The target is phospholipin, a phospholipase A2 from Scorpionidae.

Target sequence: MVDLARRCSGSTEGRFLMWECTKWCGPGNNAKCESDLGPLEADKCCRTHDHCDYIASGETKYGITNYAFFTKLNCKCEEAFDRCLTEAYNKEEKESAKSSTKRLQNFYFGTYSPECYVVTCNSKRSGRDAGCENGVATWKKSYKD

Starting minibinder sequence: DLEKALKKLVALAENAESFEEMERIAEEVMRTSGLTDEEKELFLEYFSILLYLAKPKRRRKHQ

Predicted structure:
């Protein structure tokens, strides 16, 4: 049995399906409030990412439909997540934390490689293309597309 | 190997129609991929990210 959770928290109680040493990276409701963070720097990135504009499975929003089982996010949010994970990697001092951060980043952007959307807003909020009520979106294969 | 197993998981899970199907997919991939016990634990950690992506963002309790 791999003891990744124990290396980070010293606890063995979890059979949580969560990314090690995080309260925001995964399906759990582990964070008690917005300021509640695990010890991994990447947890801040997941917290921010969890608040992104999204289109749920089966939902139509901005004139496009997400037919996949996975939630799809705005491309600017995916780009911000990628940049945040790079910064988190650089901030980590422990090699195990650096490795964990890089594994998360590589899985998300290398293996999952999310499709995302770009919104053009007709009700102008200059410089913004996320979350607008009357916006129209297009799909991109990735934020780098 | 683990990387190949994860790519298979993502490809199959994206087309799932329920969480139950997604869980069955994960179990089958894990069983058939020749993973060590350590690799299975890592596989489940990665699977947690996919479970998150399949759930509505509103499942967070942050009040």
């Amino acid at each position: 049995m791999v003891d990744l959770a124990r290396r980070c928290s010293g606890s063995t109680e979890g059979r949580f399906l969560m990314w090690e040493c995080t309260k925001w990276c995964g399906p759990g409701n582990n964070a008690k409030c917005e300021s509640d963070l695990g010890p991994l720097e990447a947890d801040k990135c997941c917290r921010t990412h969890d608040h992104c504009d999204y289109i749920a499975s089966g939902e139509t929003k901005y004139g496009i439909t997400n037919y996949a089982f996975f939630t799809k996010l705005n491309c600017k949010c995916e780009e911000a997540f990628d940049r945040c994970l790079t910064e988190a990697y650089n901030k980590e001092e422990k090699e195990s934390a650096k490795s964990s951060t890089k594994r998360l980043q590589n899985f998300y952007f290398g293996t999952y490689s999310p499709e995302c959307y770009v919104v053009t807003c007709n009700s102008k909020r200059s410089g913004r293309d996320a979350g607008c009520e009357n916006g129209v979106a297009t799909w991109k294969k990735s934020y780098k597309d | 190997d683990l990387e190949k197993a994860l790519k298979k998981l993502v490809a199959l899970a994206e087309n799932a129609e329920s969480f139950e199907e997604m869980e069955r997919i994960a179990e089958e991939v894990m069983r058939t991929s020749g993973l060590t016990d350590e690799e299975k634990e890592l596989f489940l950690e990665y699977f947690s990210i996919l479970l998150y992506l399949a759930k509505p963002k509103r499942r967070r309790k942050h009040q």

All structures and outcomes here were computed by prediction, not measured, and real binding may differ.

## Design 1: Y52R

Y52, in the binder's third helix, lay against target G26 and P27 and hydrogen-bonded to D50. Y52R was predicted to be favorable for binding and became the running best. The arginine formed a salt bridge with target D50 and hydrogen bonds to H49 and the backbone of W24 and C46, although binder K57 lost its own bridge to D50. A long, positive side chain with several donors probably suited this cluster of acceptors better than a single hydroxyl.

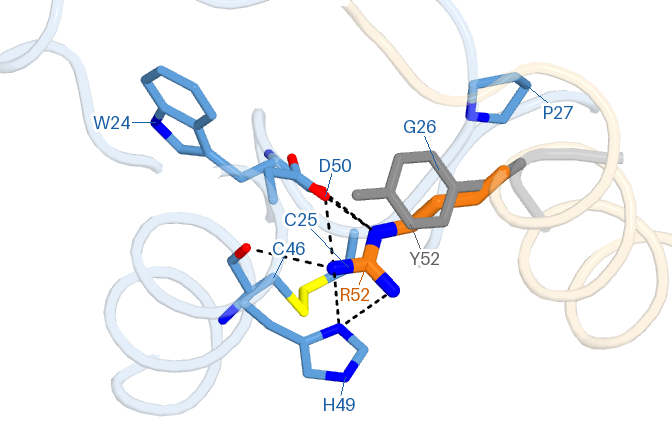
Y52R beside target W24, C46, H49 and D50, with the old side chain gray, the new one orange and target residues blue. Throughout, dashed lines are the polar contacts of just the one model drawn; only those that persist from model to model count as bonds in the text.

## Design 2: E38W/L50I/R52V

In the same helix, E38 touched target M1, L50 rested on target F70 and F107, and R52 held its new polar network. Introducing E38W/L50I/R52V lowered the predicted affinity sharply. W38 found no lasting partner, I50 kept both phenylalanines, and V52 merely lay against target G26 and P27. Losing the arginine's bonds was the likeliest cause, though the changes were not separated.

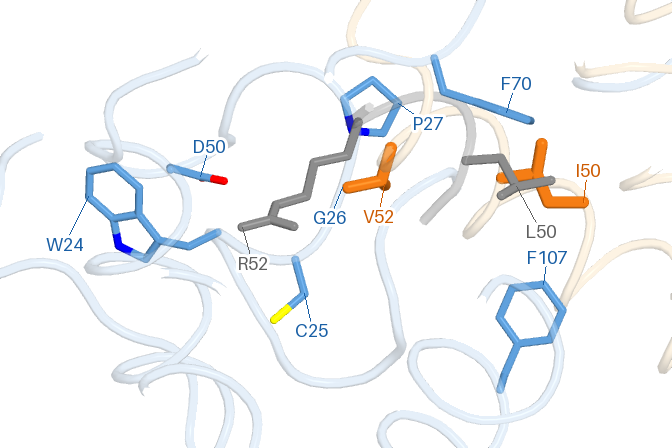
R52V and L50I near target G26, P27, D50, F70 and F107.

## Design 3: S48M

Binder S48 sat against target L17 and M18 and hydrogen-bonded to the W19 backbone. The way I read the prediction, S48M was a loss for binding. Methionine touched target P27 instead, and binder E45 lost its bonds to the target E20 backbone and R103. Those losses may have contributed in this particular setting.

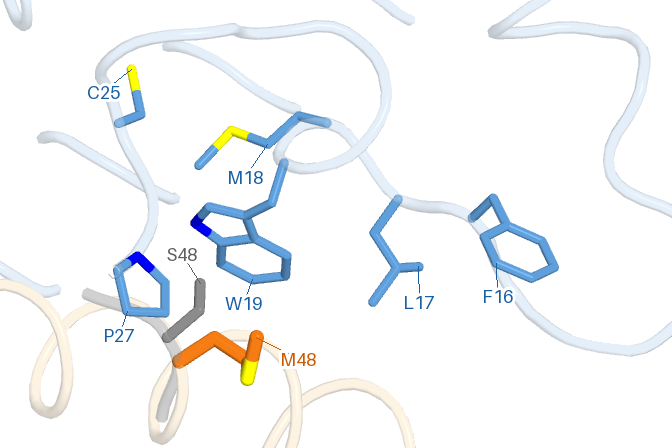
S48M among target L17, M18, W19 and P27.

## Design 4: L53A/K55M

Binder L53, near the end of the third helix, contacted target F70, Y108 and Y112 and bonded through its backbone to T71. K55, in the following loop, had no stable partner. The L53A/K55M variant was predicted to bind more strongly and became the running best, with Y52R retained.

A53 kept target Y112 and a backbone bond to T71, while M55 lay on P27 and added its own backbone bond to T71. Binder F19 reached target F69, and K57 regained its bridge to target D50. The smaller alanine may have let the loop settle, or methionine may have supplied useful nonpolar surface; neither was tested alone.

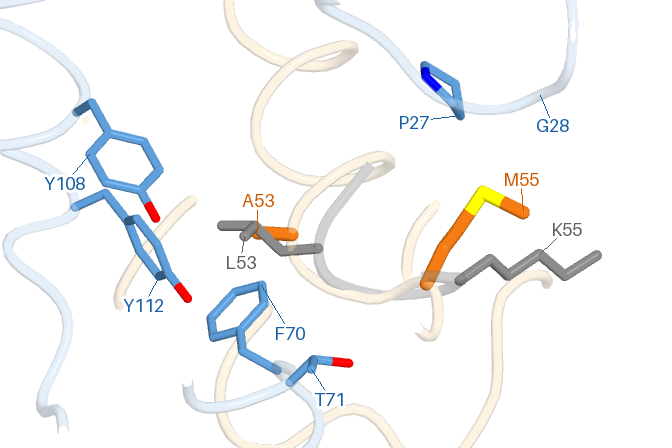
L53A and K55M with target P27, F70, T71, Y108 and Y112.

## Design 5: H62E

H62, in the binder's last helix, had no persistent contact with the target. Given H62E, predicted binding stayed about level, and the change was not kept. The glutamate found no partner either, so its charge presumably had little to act on.

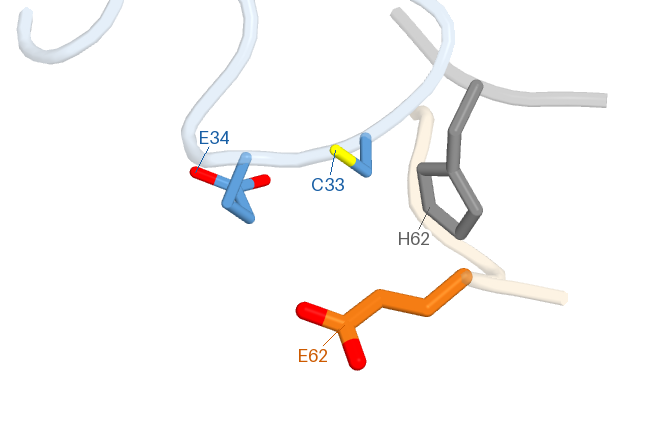
H62E near target C33 and E34, with the old binder laid onto the new pose.

## Design 6: S48M

In the new running best, S48 still met target L17, M18 and the W19 backbone. Under S48M, the modelled interface became neither stronger nor weaker, and serine stayed. Methionine again moved to target P27, and binder E45 lost its bridge to R103 but gained contact with L17. The earlier penalty apparently depended on the surrounding sequence.

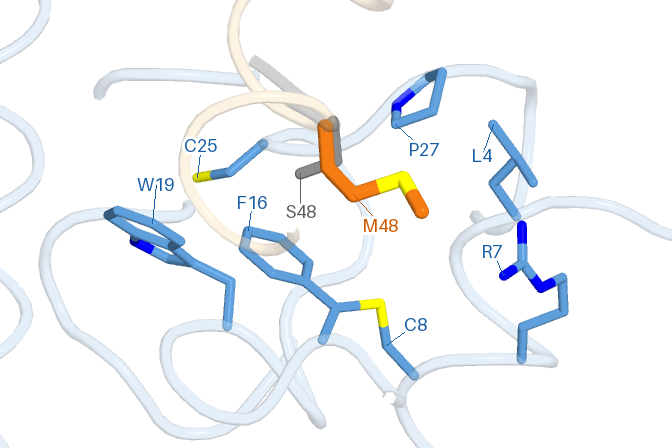
S48M with target F16, W19, C25 and P27.

## Design 7: L50H

Binder L50 nestled against target F70, F107 and Y112. L50H was predicted to be strongly unfavorable for binding, and no reliable bound arrangement emerged. With no new contacts to inspect, I can only infer that a polar ring suited this aromatic patch much less than leucine.

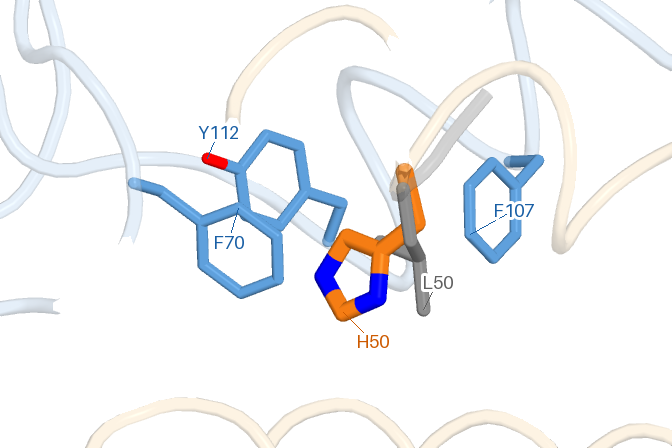
L50H with target F70, F107 and Y112.

## Design 8: E41D/R52Q/A54N

Along the third helix, E41 touched target V2, R52 bridged to target D50, and A54 lay on target F69. Introducing E41D/R52Q/A54N greatly lowered the predicted affinity. D41 lost contact, while N54 gained hydrogen bonds to target F69 and T71. Q52 still bonded to target D50 and the W24 backbone, but lacked the salt bridge and the bonds to H49 and C46. That was a plausible cause, although the other changes could have contributed.

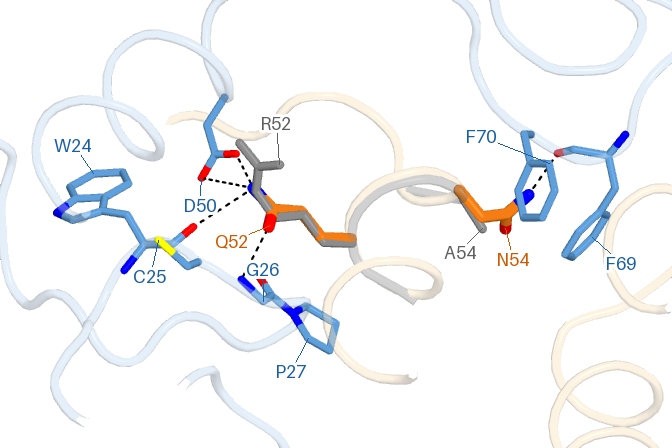
R52Q and A54N near target W24, G26, D50 and F69.

## Design 9: H62N

Binder H62 still had no regular partner on the target. As I saw it, H62N was a non-event for predicted binding, and it was set aside. Asparagine stayed unengaged, as glutamate had, suggesting that this position lay outside the interface.

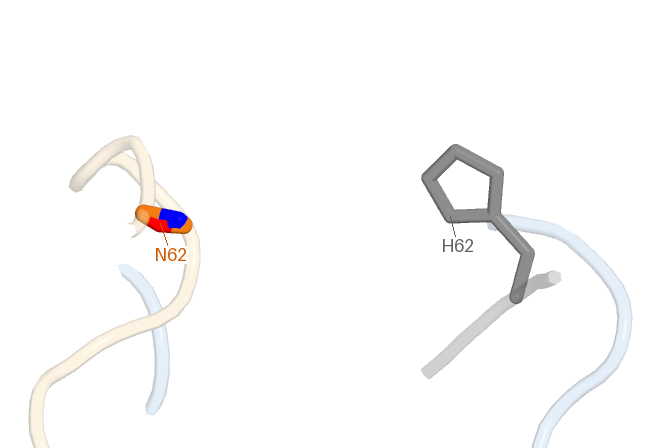
H62N with the old binder laid onto the new pose and no target residue close enough to draw.

## Design 10: E17S/S48M

E17, in the loop after the binder's first helix, only grazed target F69, while S48 bonded to the target W19 backbone. The E17S/S48M variant was expected to bind about as strongly and was not adopted. The pose shifted, S17 remained marginal, and M48 again met target P27. Binder E45 lost its bridge to target R103 while E41 gained one to target R15, perhaps an even trade.

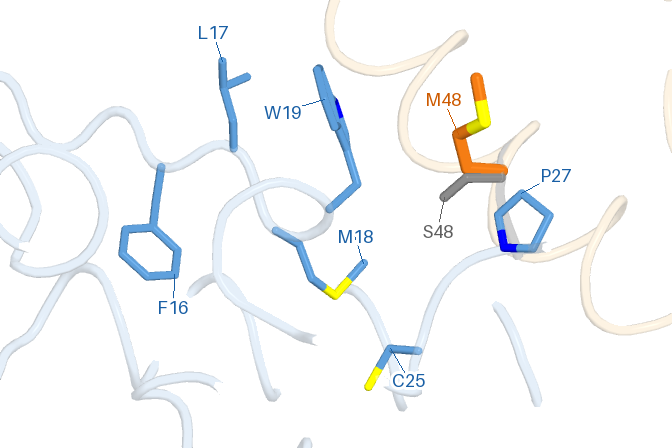
S48M beside target L17, M18, W19 and P27.

## Design 11: L44S/K61R

Neither L44 in the third helix nor K61 in the last held a steady contact with the target. With L44S/K61R, computed binding stayed roughly level, and the running best stood. S44 just brushed target L17 and R61 remained free, so there was probably little to gain or lose.

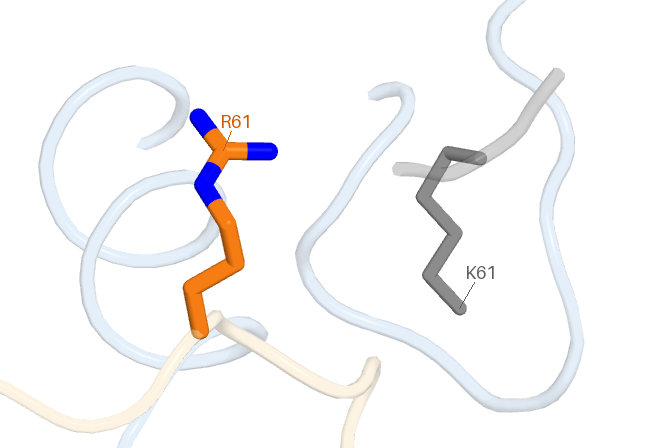
K61R with the old binder laid onto the new pose and no target residue within drawing range.

## Design 12: E41D

Binder E41 touched V2, near the target's N-terminus. Under E41D, the predicted interface was about as strong as before, and glutamate was retained. The shorter acid only skimmed target L4, while binder R58 picked up target W24 and N29. This result suggested that E41D was not the main problem in design 8.

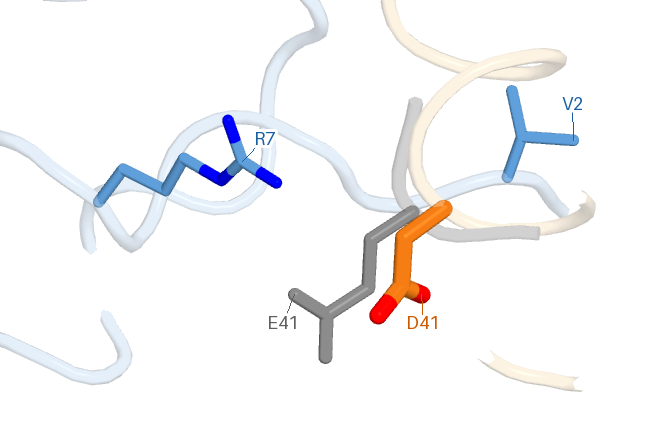
E41D near target V2 and R7.

## Design 13: E41D/S48N

Binder E41 again started on target V2, and S48 on target L17, M18 and the W19 backbone. E41D/S48N was predicted to be neutral for binding and was not carried forward. D41 grazed target R15, and N48 lay against W19 and P27 without the serine's hydrogen bond. That bond therefore seemed dispensable here.

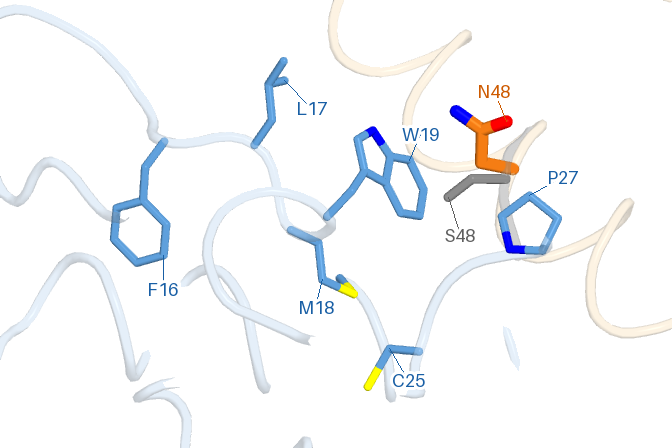
S48N among target L17, M18, W19 and P27.

## Design 14: E14K/F19Y/K57P

E14, in the binder's first helix, touched target F70 and made a backbone bond with F69. Binder F19, in the second helix, lay on target F69. K57, in the loop before the last helix, contacted target Y54 and L73 and bridged to D50. Introducing E14K/F19Y/K57P raised the predicted affinity, and all three changes joined the running best.

K14 now lay along target Y112 and bonded to its backbone, Y19 kept F69, and P57 kept the lysine's neighbors without the salt bridge. Binder R58 now bridged to target D50. Proline may have stiffened the loop and positioned that arginine, but the gain could not be assigned to any one change.

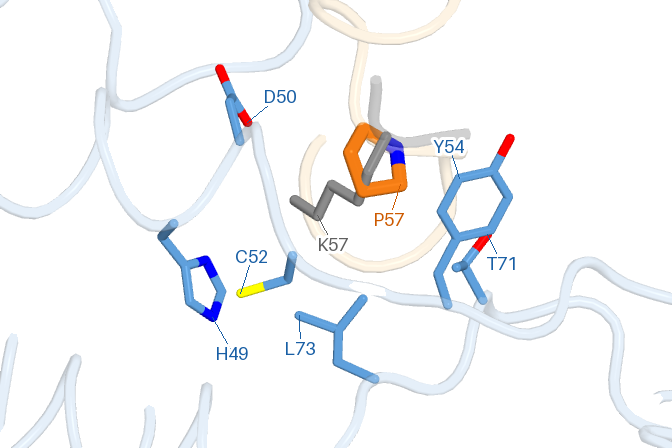
K57P against target D50, Y54 and L73.

## Design 15: Y19F/Y46G/R58E

Binder Y19 rested on target F69, and Y46, in the third helix, lay against target W19, R103 and F107 and hydrogen-bonded to R103. Binder R58 bonded to target D50 and the backbone of W24, G26 and G28. To my eye, the prediction made Y19F/Y46G/R58E a loss for binding.

F19 kept its contact, but G46 hardly reached the target and E58 disengaged. Removing a large ring, weakening the helix with glycine and reversing a charge near target D50 could each have contributed.

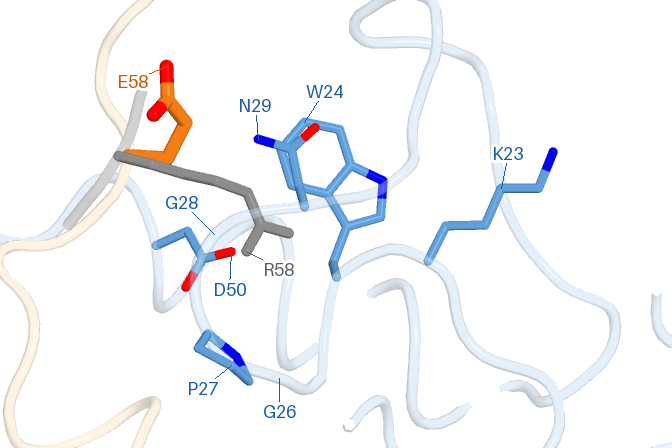
R58E near target W24, G26, G28 and D50.

## Design 16: E45I/L50D

Binder E45 lay on target W19, bonded to the E20 backbone despite their like charges, and bridged to R103. Binder L50 touched target F107 and Y112. The E45I/L50D variant was predicted to bind far less strongly, with no trustworthy pose. Placing a charge against aromatic rings was the likelier cause, given L50H, though isoleucine also could not make the glutamate's polar bonds.

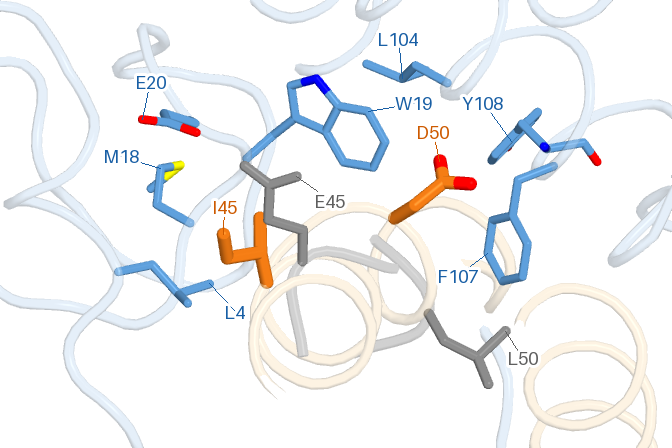
E45I and L50D near target W19, E20 and F107, with the variant laid onto the earlier design's pose.

## Design 17: L44V/R52L

Binder L44 now touched target L17, and R52 kept its bonds to target W24, C46, H49 and D50. Given L44V/R52L, predicted binding dropped. V44 preserved its contact, whereas L52 lay on target C25 and G26 with no polar bonds. Nonpolar bulk probably could not replace the arginine's network.

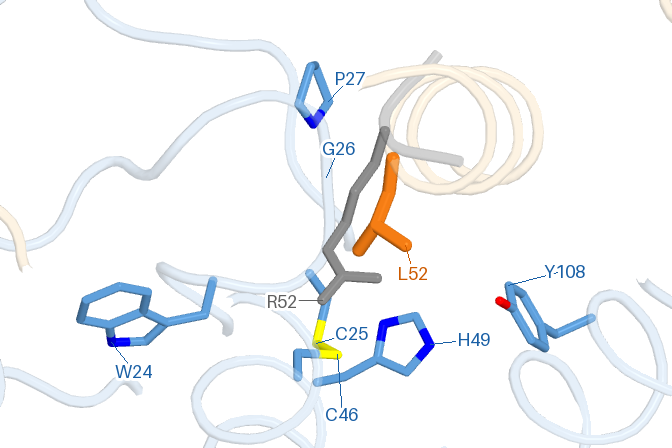
R52L with target W24, C25, G26, C46 and H49.

## Design 18: E45H/R52H/P56L

Binder E45 bridged to target R103, R52 bridged to target D50, and P56, in the loop, touched target Y54. Under E45H/R52H/P56L, the modelled interface became much weaker. Both salt bridges disappeared, although H52 still bonded to target H49 and the backbone of W24 and G26. L56 moved to target D50 and made a backbone bond to T71. The shorter, largely uncharged histidines probably compensated poorly, and the loop may also have loosened.

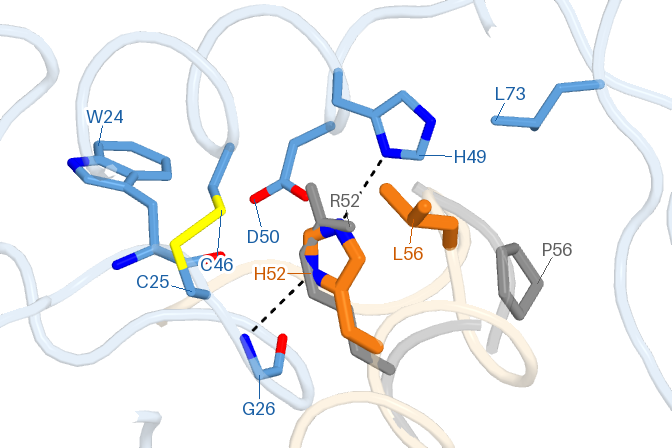
R52H and P56L near target W24, G26, H49 and D50.

## Design 19: S18W/R59Q

S18, just before the binder's second helix, scarcely touched target F69. R59, in the last helix, lay against target W24 and H51 and hydrogen-bonded to N29. S18W/R59Q was predicted to be unfavorable for binding. W18 gained no real contact, Q59 only brushed target D50 and H51, and binder Y46 lost its bond to target R103. The arginine's lost reach was the most apparent explanation, though it was not isolated.

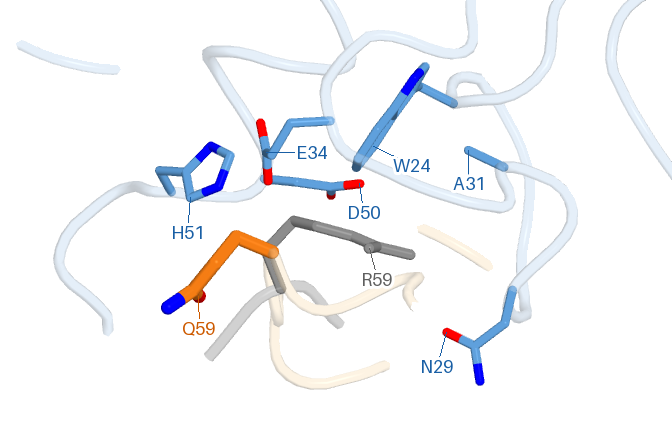
R59Q near target W24, N29, D50 and H51.

## What the predictions favored

The best overall was design 14, carrying E14K/F19Y/Y52R/L53A/K55M/K57P. It had a confidently modelled interface and was predicted to bind far better than the start.

Final sequence: DLEKALKKLVALAKNAESYEEMERIAEEVMRTSGLTDEEKELFLEYFSILLRAAMPPRRRKHQ

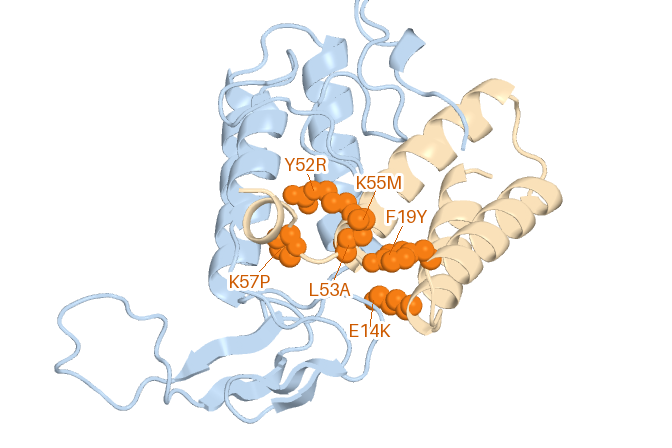
The final complex, with the target pale blue, the binder pale orange and the side chains that differ from the start as orange spheres.

The predictions favored a third helix that combined polar anchors with a nonpolar face. Arginine at binder position 52, reaching target D50, H49 and nearby backbone, was the only gain traced to a single change. Every design that replaced it fared worse, though always with other changes present. Position 50 favored leucine against target F107 and Y112, and designs with histidine or aspartate there lost a reliable pose.

Around these anchors, binder L6, V10, Y46 and I49 covered target F107, binder Y19 and M22 met target F69, and E45 paired with target R103. Small A53, nonpolar M55 and rigid P57 came with the improved designs, as did K14. Binder R58 and R59 added long, positive side chains near target W24 and D50.

Changes at binder positions 17, 41, 44, 61 and 62 could be tolerated but brought no predicted gain, and nothing tried at 48 improved on serine. Above all, the predictions argued against polar groups at position 50 and against giving up the arginines around target D50.